The target is a hemerythrin-like domain-containing protein from Sulfuricella.

Target sequence: MSKHHLIWNESLHRVGITAIDNQHREIIERVNLIADTVDQGSRYDIVQEMMDDLVLFAYEHFALEERLMTEYGFPGMEEHIAEHLGLLQKMDNLRNALRTPNPAKAALVLAFLTDWAELHILQSDREIGEFLADKGIR

Starting minibinder sequence: EEEKESKESILKKIEVLLKYLKKNGDGDDLVELVNMFLNDNGGDFSPSVLEVILKILKDVVDKKKA

All structures and binding effects described here are predictions, not measurements.

The first trial makes two mutations in helix 2 of the binder, Asp29Ser and Phe37Leu. Asp29 forms a salt bridge with target Lys105, and Phe37 rests against target Phe112. With both mutations in place, the binder is predicted to underperform the starting design, which remains the baseline. Ser29 offers Lys105 a hydrogen bond but no charge. Leu37 contacts target Leu94 and Leu108 instead of Phe112, which also loses touch with binder Ile53. Either the missing ion pair or the missing aromatic contact could account for the loss.

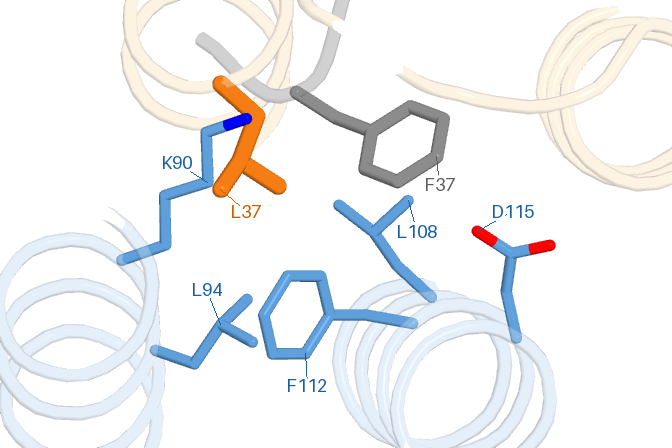
Phe37Leu near target Leu94, Leu108 and Phe112, with the old side chain in gray, the new one in orange and target residues in blue. Dashes in these pictures mark polar contacts in a single prediction; the discussion ignores those that don't recur across predictions.

The second trial combines Asp29Gln and Phe37Tyr with Ile56Met in helix 3, where the isoleucine lies against target Ala104, Ala107 and Leu108. In silico, affinity declines relative to the baseline. Tyr37 keeps target Phe112, reaches Trp116 and hydrogen-bonds to Asp115. However, Gln29 cannot form the salt bridge, and Met56 gives up Ala107. These losses may outweigh whatever the tyrosine adds.

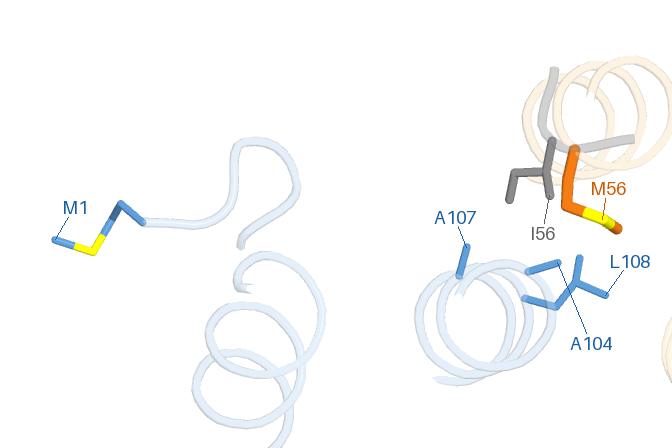
Ile56Met beside target Ala104, Ala107 and Leu108.

The third trial pairs Asp28Glu in helix 2 with Val52Ala in helix 3. Asp28 has no lasting contact with the target, while Val52 sits against target Ala111. Introduced together, the mutations improve the predicted affinity, and the variant becomes the baseline. Glu28 finds no partner either, and Ala52 only grazes Ala111, so the contacts do not explain the gain.

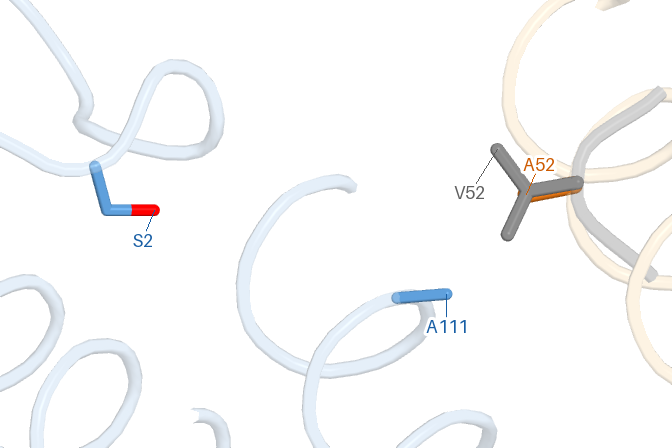
Val52Ala with target Ser2 and Ala111.

The fourth trial tests Phe37Ile alone, replacing the ring that meets target Phe112. The change is computed to destabilize binding and is not kept. Ile37 touches target Leu94, Leu108 and Phe112, and makes a backbone hydrogen bond to Lys90. Yet binder Leu33 and Ile53 both lose Phe112, which suggests that a residue can gain contacts of its own while loosening the packing around it.

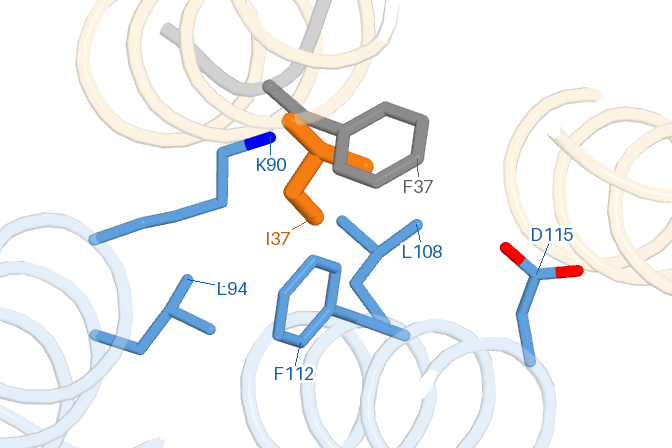
Phe37Ile among target Lys90, Leu94, Leu108 and Phe112.

The fifth trial introduces Asp29Ala along with Asn41Arg and Ser46Asp, both in the loop between helices 2 and 3. The original residues make polar contacts with target Lys105, Lys90 and Asp115, respectively. This variant is predicted to bind less tightly than the baseline. New salt bridges join binder Arg41 to target Asp115 and binder Asp40 to target Lys90, but the bridge at position 29 and the hydrogen bond at position 46 disappear. An aspartate is a poor substitute for a serine that donates a hydrogen bond to a carboxylate, which may be part of the cost.

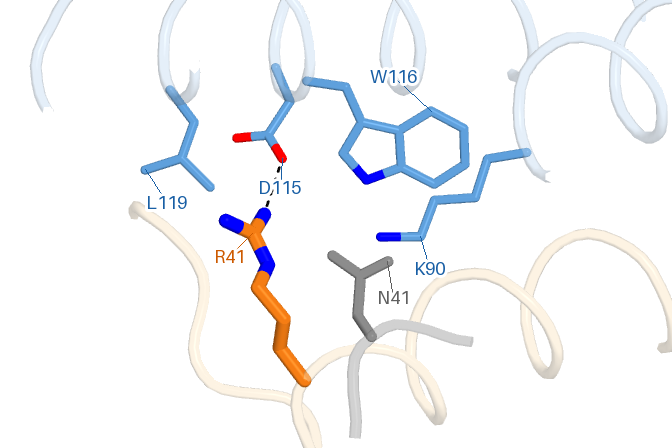
Asn41Arg with target Lys90, Asp115 and Leu119.

The sixth trial makes the single mutation Leu33Glu in helix 2. The leucine nestles among target Ala97, Lys105, Leu108 and Phe112. Affinity is expected to sink far below the baseline. The variant cannot be placed reliably on the target, so its contacts are unknown. The likely difficulty is that a carboxylate must shed water to enter this largely nonpolar site and gets little in return.

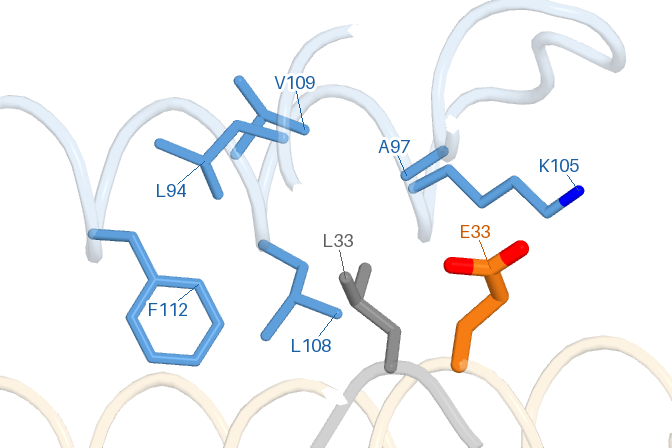
Leu33Glu with target Ala97, Lys105, Leu108 and Phe112.

The seventh trial brings together Leu30Phe in helix 2 and Ala52Phe and Ile53Val in helix 3. Leu30 contacts target Ala104 and Lys105, Ala52 skims Ala111, and Ile53 meets Leu108 and Phe112. With these mutations in place, the modelled binder underperforms the baseline. Phe30 extends to target Leu108, Phe52 covers Ala107 and Ala111, and Val53 keeps the isoleucine's partners. Elsewhere, binder Val34, Ser46 and Val49 each lose a contact, as though the added bulk shifts how the helices sit.

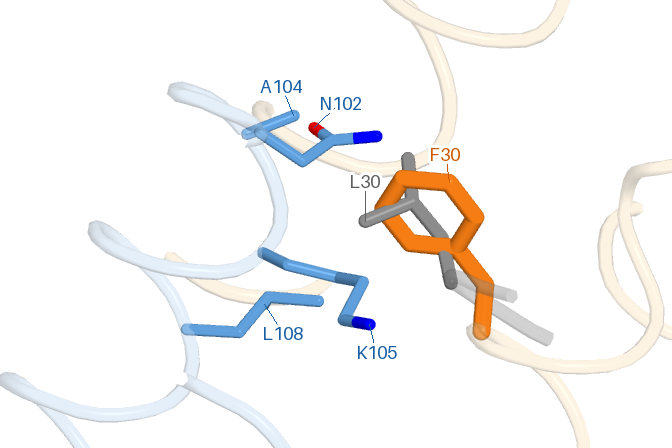
Leu30Phe near target Ala104, Lys105 and Leu108.

The eighth trial changes helix 2 through Leu30Val, Met36Glu and Phe37Ile. Met36 lies against target Asn93, while Leu30 and Phe37 have the partners already described. In silico, affinity is on par with the baseline, which is retained. Val30 makes only light contact, Glu36 hydrogen-bonds to Asn93, and Ile37 again bonds through its backbone to target Lys90. Because Phe37Ile alone is unfavorable, one or both of its companions appear to compensate.

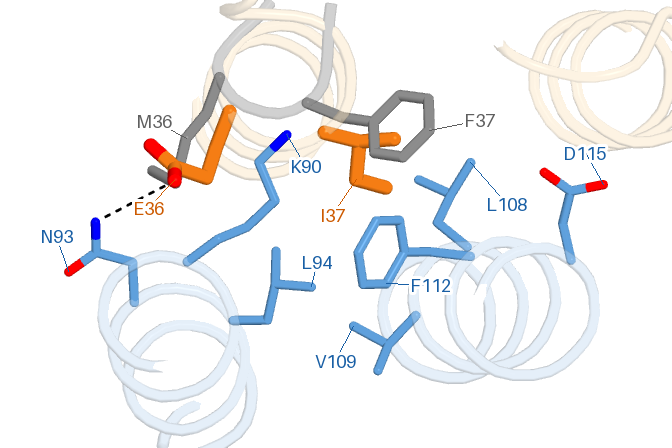
Phe37Ile and Met36Glu with target Lys90, Asn93, Leu108 and Phe112.

The ninth trial isolates Leu30Val, shortening the side chain that leans on target Ala104 and Lys105. Introduced alone, it conserves the predicted affinity and is not adopted. The valine merely brushes the surface, while binder Asp29 gains a hydrogen bond to target Asn102. Close packing at position 30 seems either dispensable or readily offset.

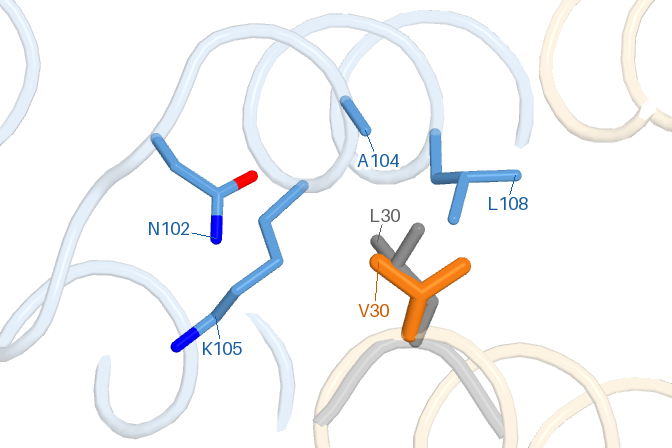
Leu30Val beside target Asn102, Ala104 and Lys105.

The tenth trial couples Leu30Val with Val49Leu in helix 3, where the valine touches target Ala111, Phe112 and Asp115. The computed verdict is neutral for binding, and the baseline stands. Leu49 keeps the same partners, so the site apparently has room for an extra carbon without rewarding it here.

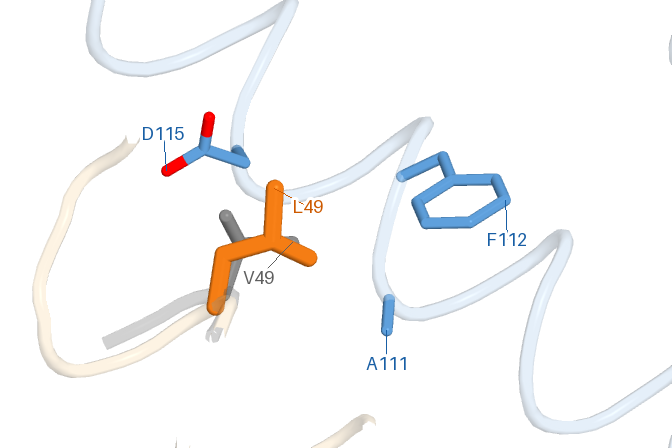
Val49Leu with target Ala111, Phe112 and Asp115.

The eleventh trial combines Met36Phe, Phe37Met and Val60Phe. Met36 and Phe37 contact target Asn93 and Phe112, and Val60, in helix 3, just reaches target Ala104. This variant is predicted to bind far less tightly than the baseline. Phe36 stays on Asn93, Met37 settles on target Leu94, and Phe60 has no regular partner. Binder Phe45 picks up Phe112, but positions 33, 37 and 53 all release it. Disruption of that hydrophobic cluster is a plausible cause, though no single mutation can be blamed.

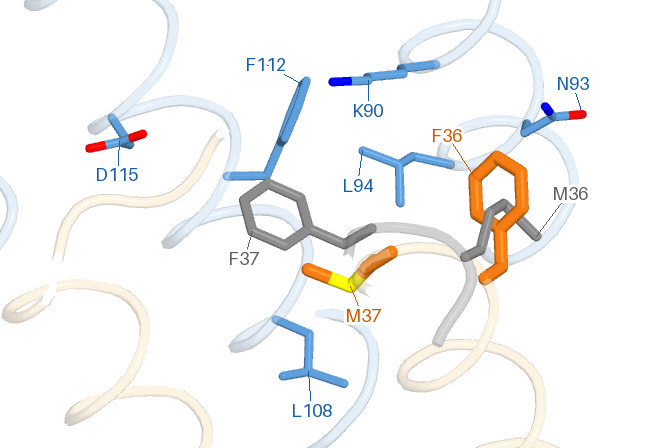
Phe37Met and Met36Phe near target Asn93, Leu94 and Phe112.

The twelfth trial joins Ser9Glu, in helix 1, to Phe37Ile and Val49Leu. Ser9 lies outside the interface, whereas Phe37 and Val49 both touch target Phe112. Predicted affinity rises above the baseline, and all three mutations are carried forward. Ile37 fits against target Leu94, Leu108 and Phe112, with its backbone bonded to Lys90. Leu49 holds target Ala111 and Asp115, and Glu9 makes no persistent contact. This arrangement closely resembles that of Phe37Ile alone, so the benefit belongs to the combination and is not evident from the contacts.

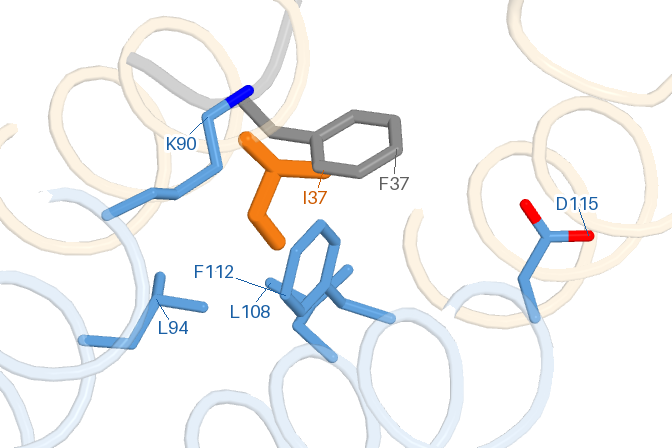
Phe37Ile with target Lys90, Leu94, Leu108 and Phe112.

The thirteenth trial applies Met36Glu alone to the new baseline, in which the methionine touches target Asn93 and Leu94. With glutamate in place, the binder is predicted to outperform the baseline, and the mutation is kept. Glu36 preserves both contacts, hydrogen-bonds to Asn93 and lies along target Lys90. Nearby, binder Asn41 gains hydrogen bonds to target Gly86 and Lys90. Glutamate probably suits this polar edge because its methylene groups still pack while its carboxylate accepts a hydrogen bond near a positive charge.

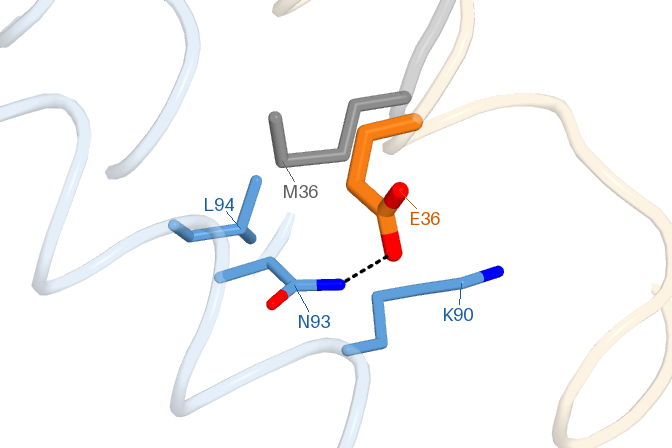
Met36Glu with target Lys90, Asn93 and Leu94.

The fourteenth trial introduces Gly27His in helix 2 and Ser48Pro in helix 3, replacing residues that do not consistently touch the target. In silico, affinity declines relative to the baseline. The new residues also stay clear, but binder Asn39 loses a hydrogen bond to target Lys90, and binder Asn41 parts from target Gly86. Removing glycine and adding proline both restrict the backbone, so the loop may be disturbed indirectly.

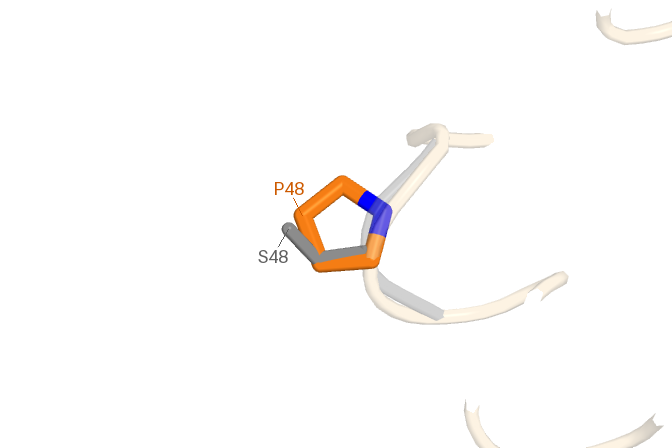
Ser48Pro, with no target residue close enough to be drawn.

The fifteenth trial tests Leu17Arg in helix 1, at a position with no target partner. Introduced into the binder, it leaves the computed affinity essentially unchanged and is not retained. The arginine also remains off the interface, which probably explains why its charge matters little.

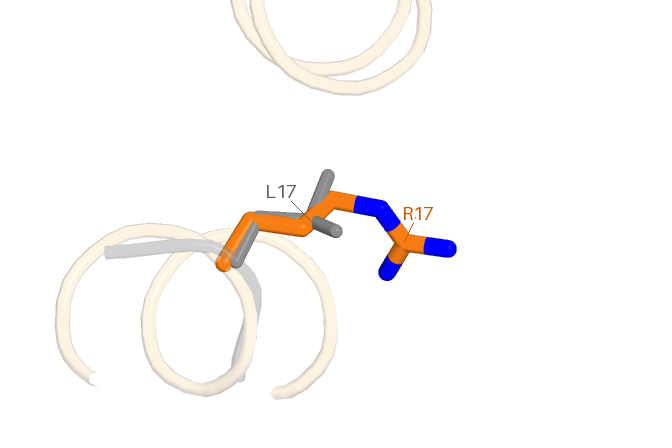
Leu17Arg, with no target residue near enough to show.

The sixteenth trial makes Lys64Val near the end of helix 3, where the lysine does not engage the target. The change is predicted to be neutral for binding, and the baseline stays. Valine forms no contact either, consistent with a position that contributes little to recognition.

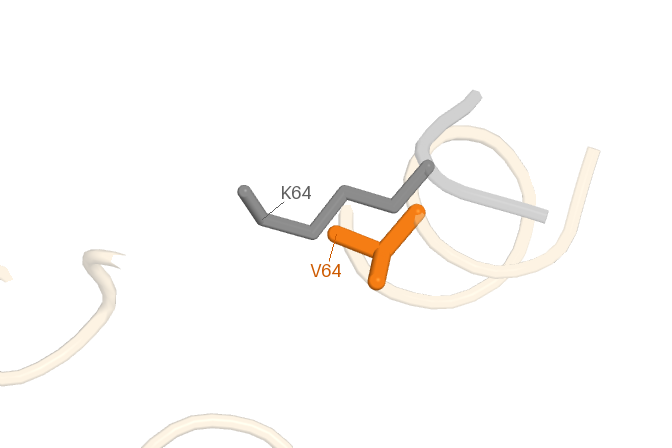
Lys64Val, with no target residue within drawing distance.

The seventeenth trial combines Leu33Lys, Asn41His and Ile56Tyr. Leu33 now sits among target Leu94, Lys105, Leu108 and Val109. Asn41 bonds to target Gly86 and Lys90, and Ile56 covers target Ala104, Ala107 and Leu108. The variant is expected to bind far less tightly than the baseline, and no dependable binding geometry emerges. A charge at position 33 is the leading suspect, given Leu33Glu, although the other mutations may contribute.

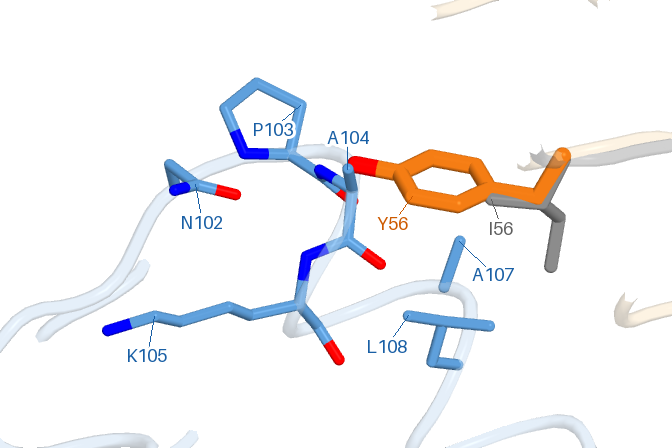
Ile56Tyr, laid onto the earlier design's pose, near target Ala104, Ala107 and Leu108.

The eighteenth trial makes Asn39Gly in the loop, where the asparagine hydrogen-bonds to target Lys90 through both backbone and side chain. Modelled affinity sinks below the baseline. Gly39 scarcely meets Lys90, and binder Asn41 loses its hold on both that lysine and target Gly86. Asn39 thus seems to organize its neighborhood in a way that flexible glycine cannot.

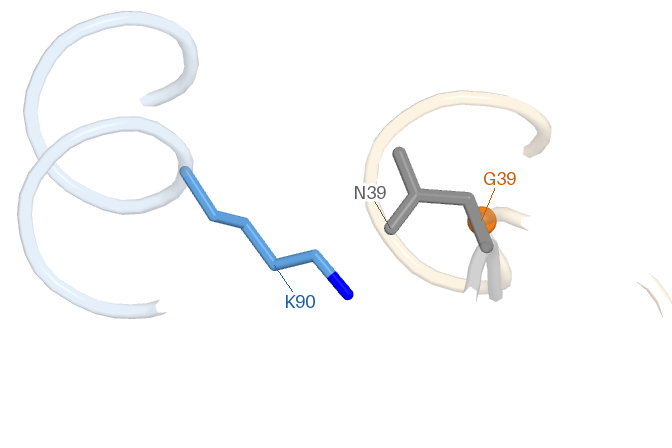
Asn39Gly beside target Lys90.

The nineteenth trial introduces Leu33Trp, Ser46Lys and Ala52Trp. Leu33 occupies its nonpolar site, Ser46 hydrogen-bonds to target Asp115, and Ala52 lightly touches target Ala111. With these mutations in place, the binder is predicted to underperform the baseline by a wide margin. Its position on the target is too uncertain to assign contacts. The tryptophans may be too large for their sites, and the serine's hydroxyl is gone, but these effects cannot be separated.

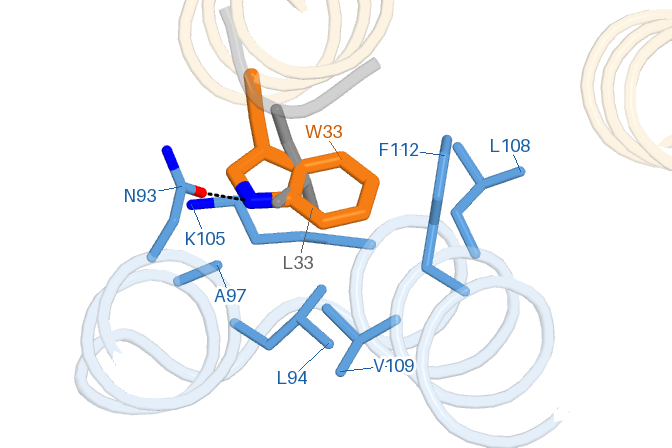
Leu33Trp with target Leu94, Lys105, Leu108 and Val109.

The best design is therefore that of the thirteenth trial, carrying Ser9Glu, Asp28Glu, Met36Glu, Phe37Ile, Val49Leu and Val52Ala. It is predicted to bind far better than the starting design, and its interface is modelled with confidence.

Final sequence: EEEKESKEEILKKIEVLLKYLKKNGDGEDLVELVNEILNDNGGDFSPSLLEAILKILKDVVDKKKA

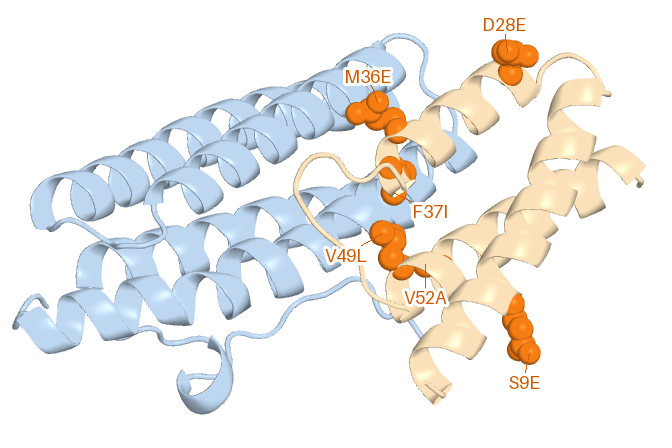
The whole final complex, with the target in pale blue, the binder in pale orange and side chains that differ from the start as orange spheres.

Against this target, the predictions favor medium-sized aliphatic side chains on helices 2 and 3, covering the nonpolar surface around target Leu108. Binder Leu33 appears central, supported by Val34, Ile53 and Ile56. Positions 30 and 49 accept valine or leucine, and alanine suffices at 52. Position 37 depends on context: both phenylalanine and isoleucine reach target Phe112, but isoleucine is favored only together with Ser9Glu and Val49Leu.

Around this core, the predictions favor matched polar groups: binder Asp29 for target Lys105, binder Glu36 for target Asn93, binder Asn39 and Asn41 for the target's Gly86 and Lys90 region, and binder Ser46 for target Asp115. They disfavor charge at position 33 and glycine at 39. On the weaker evidence of combined mutations, they also discourage removing the acid at 29, crowding the interface with large aromatic rings, and making backbone changes that pull the loop off the target.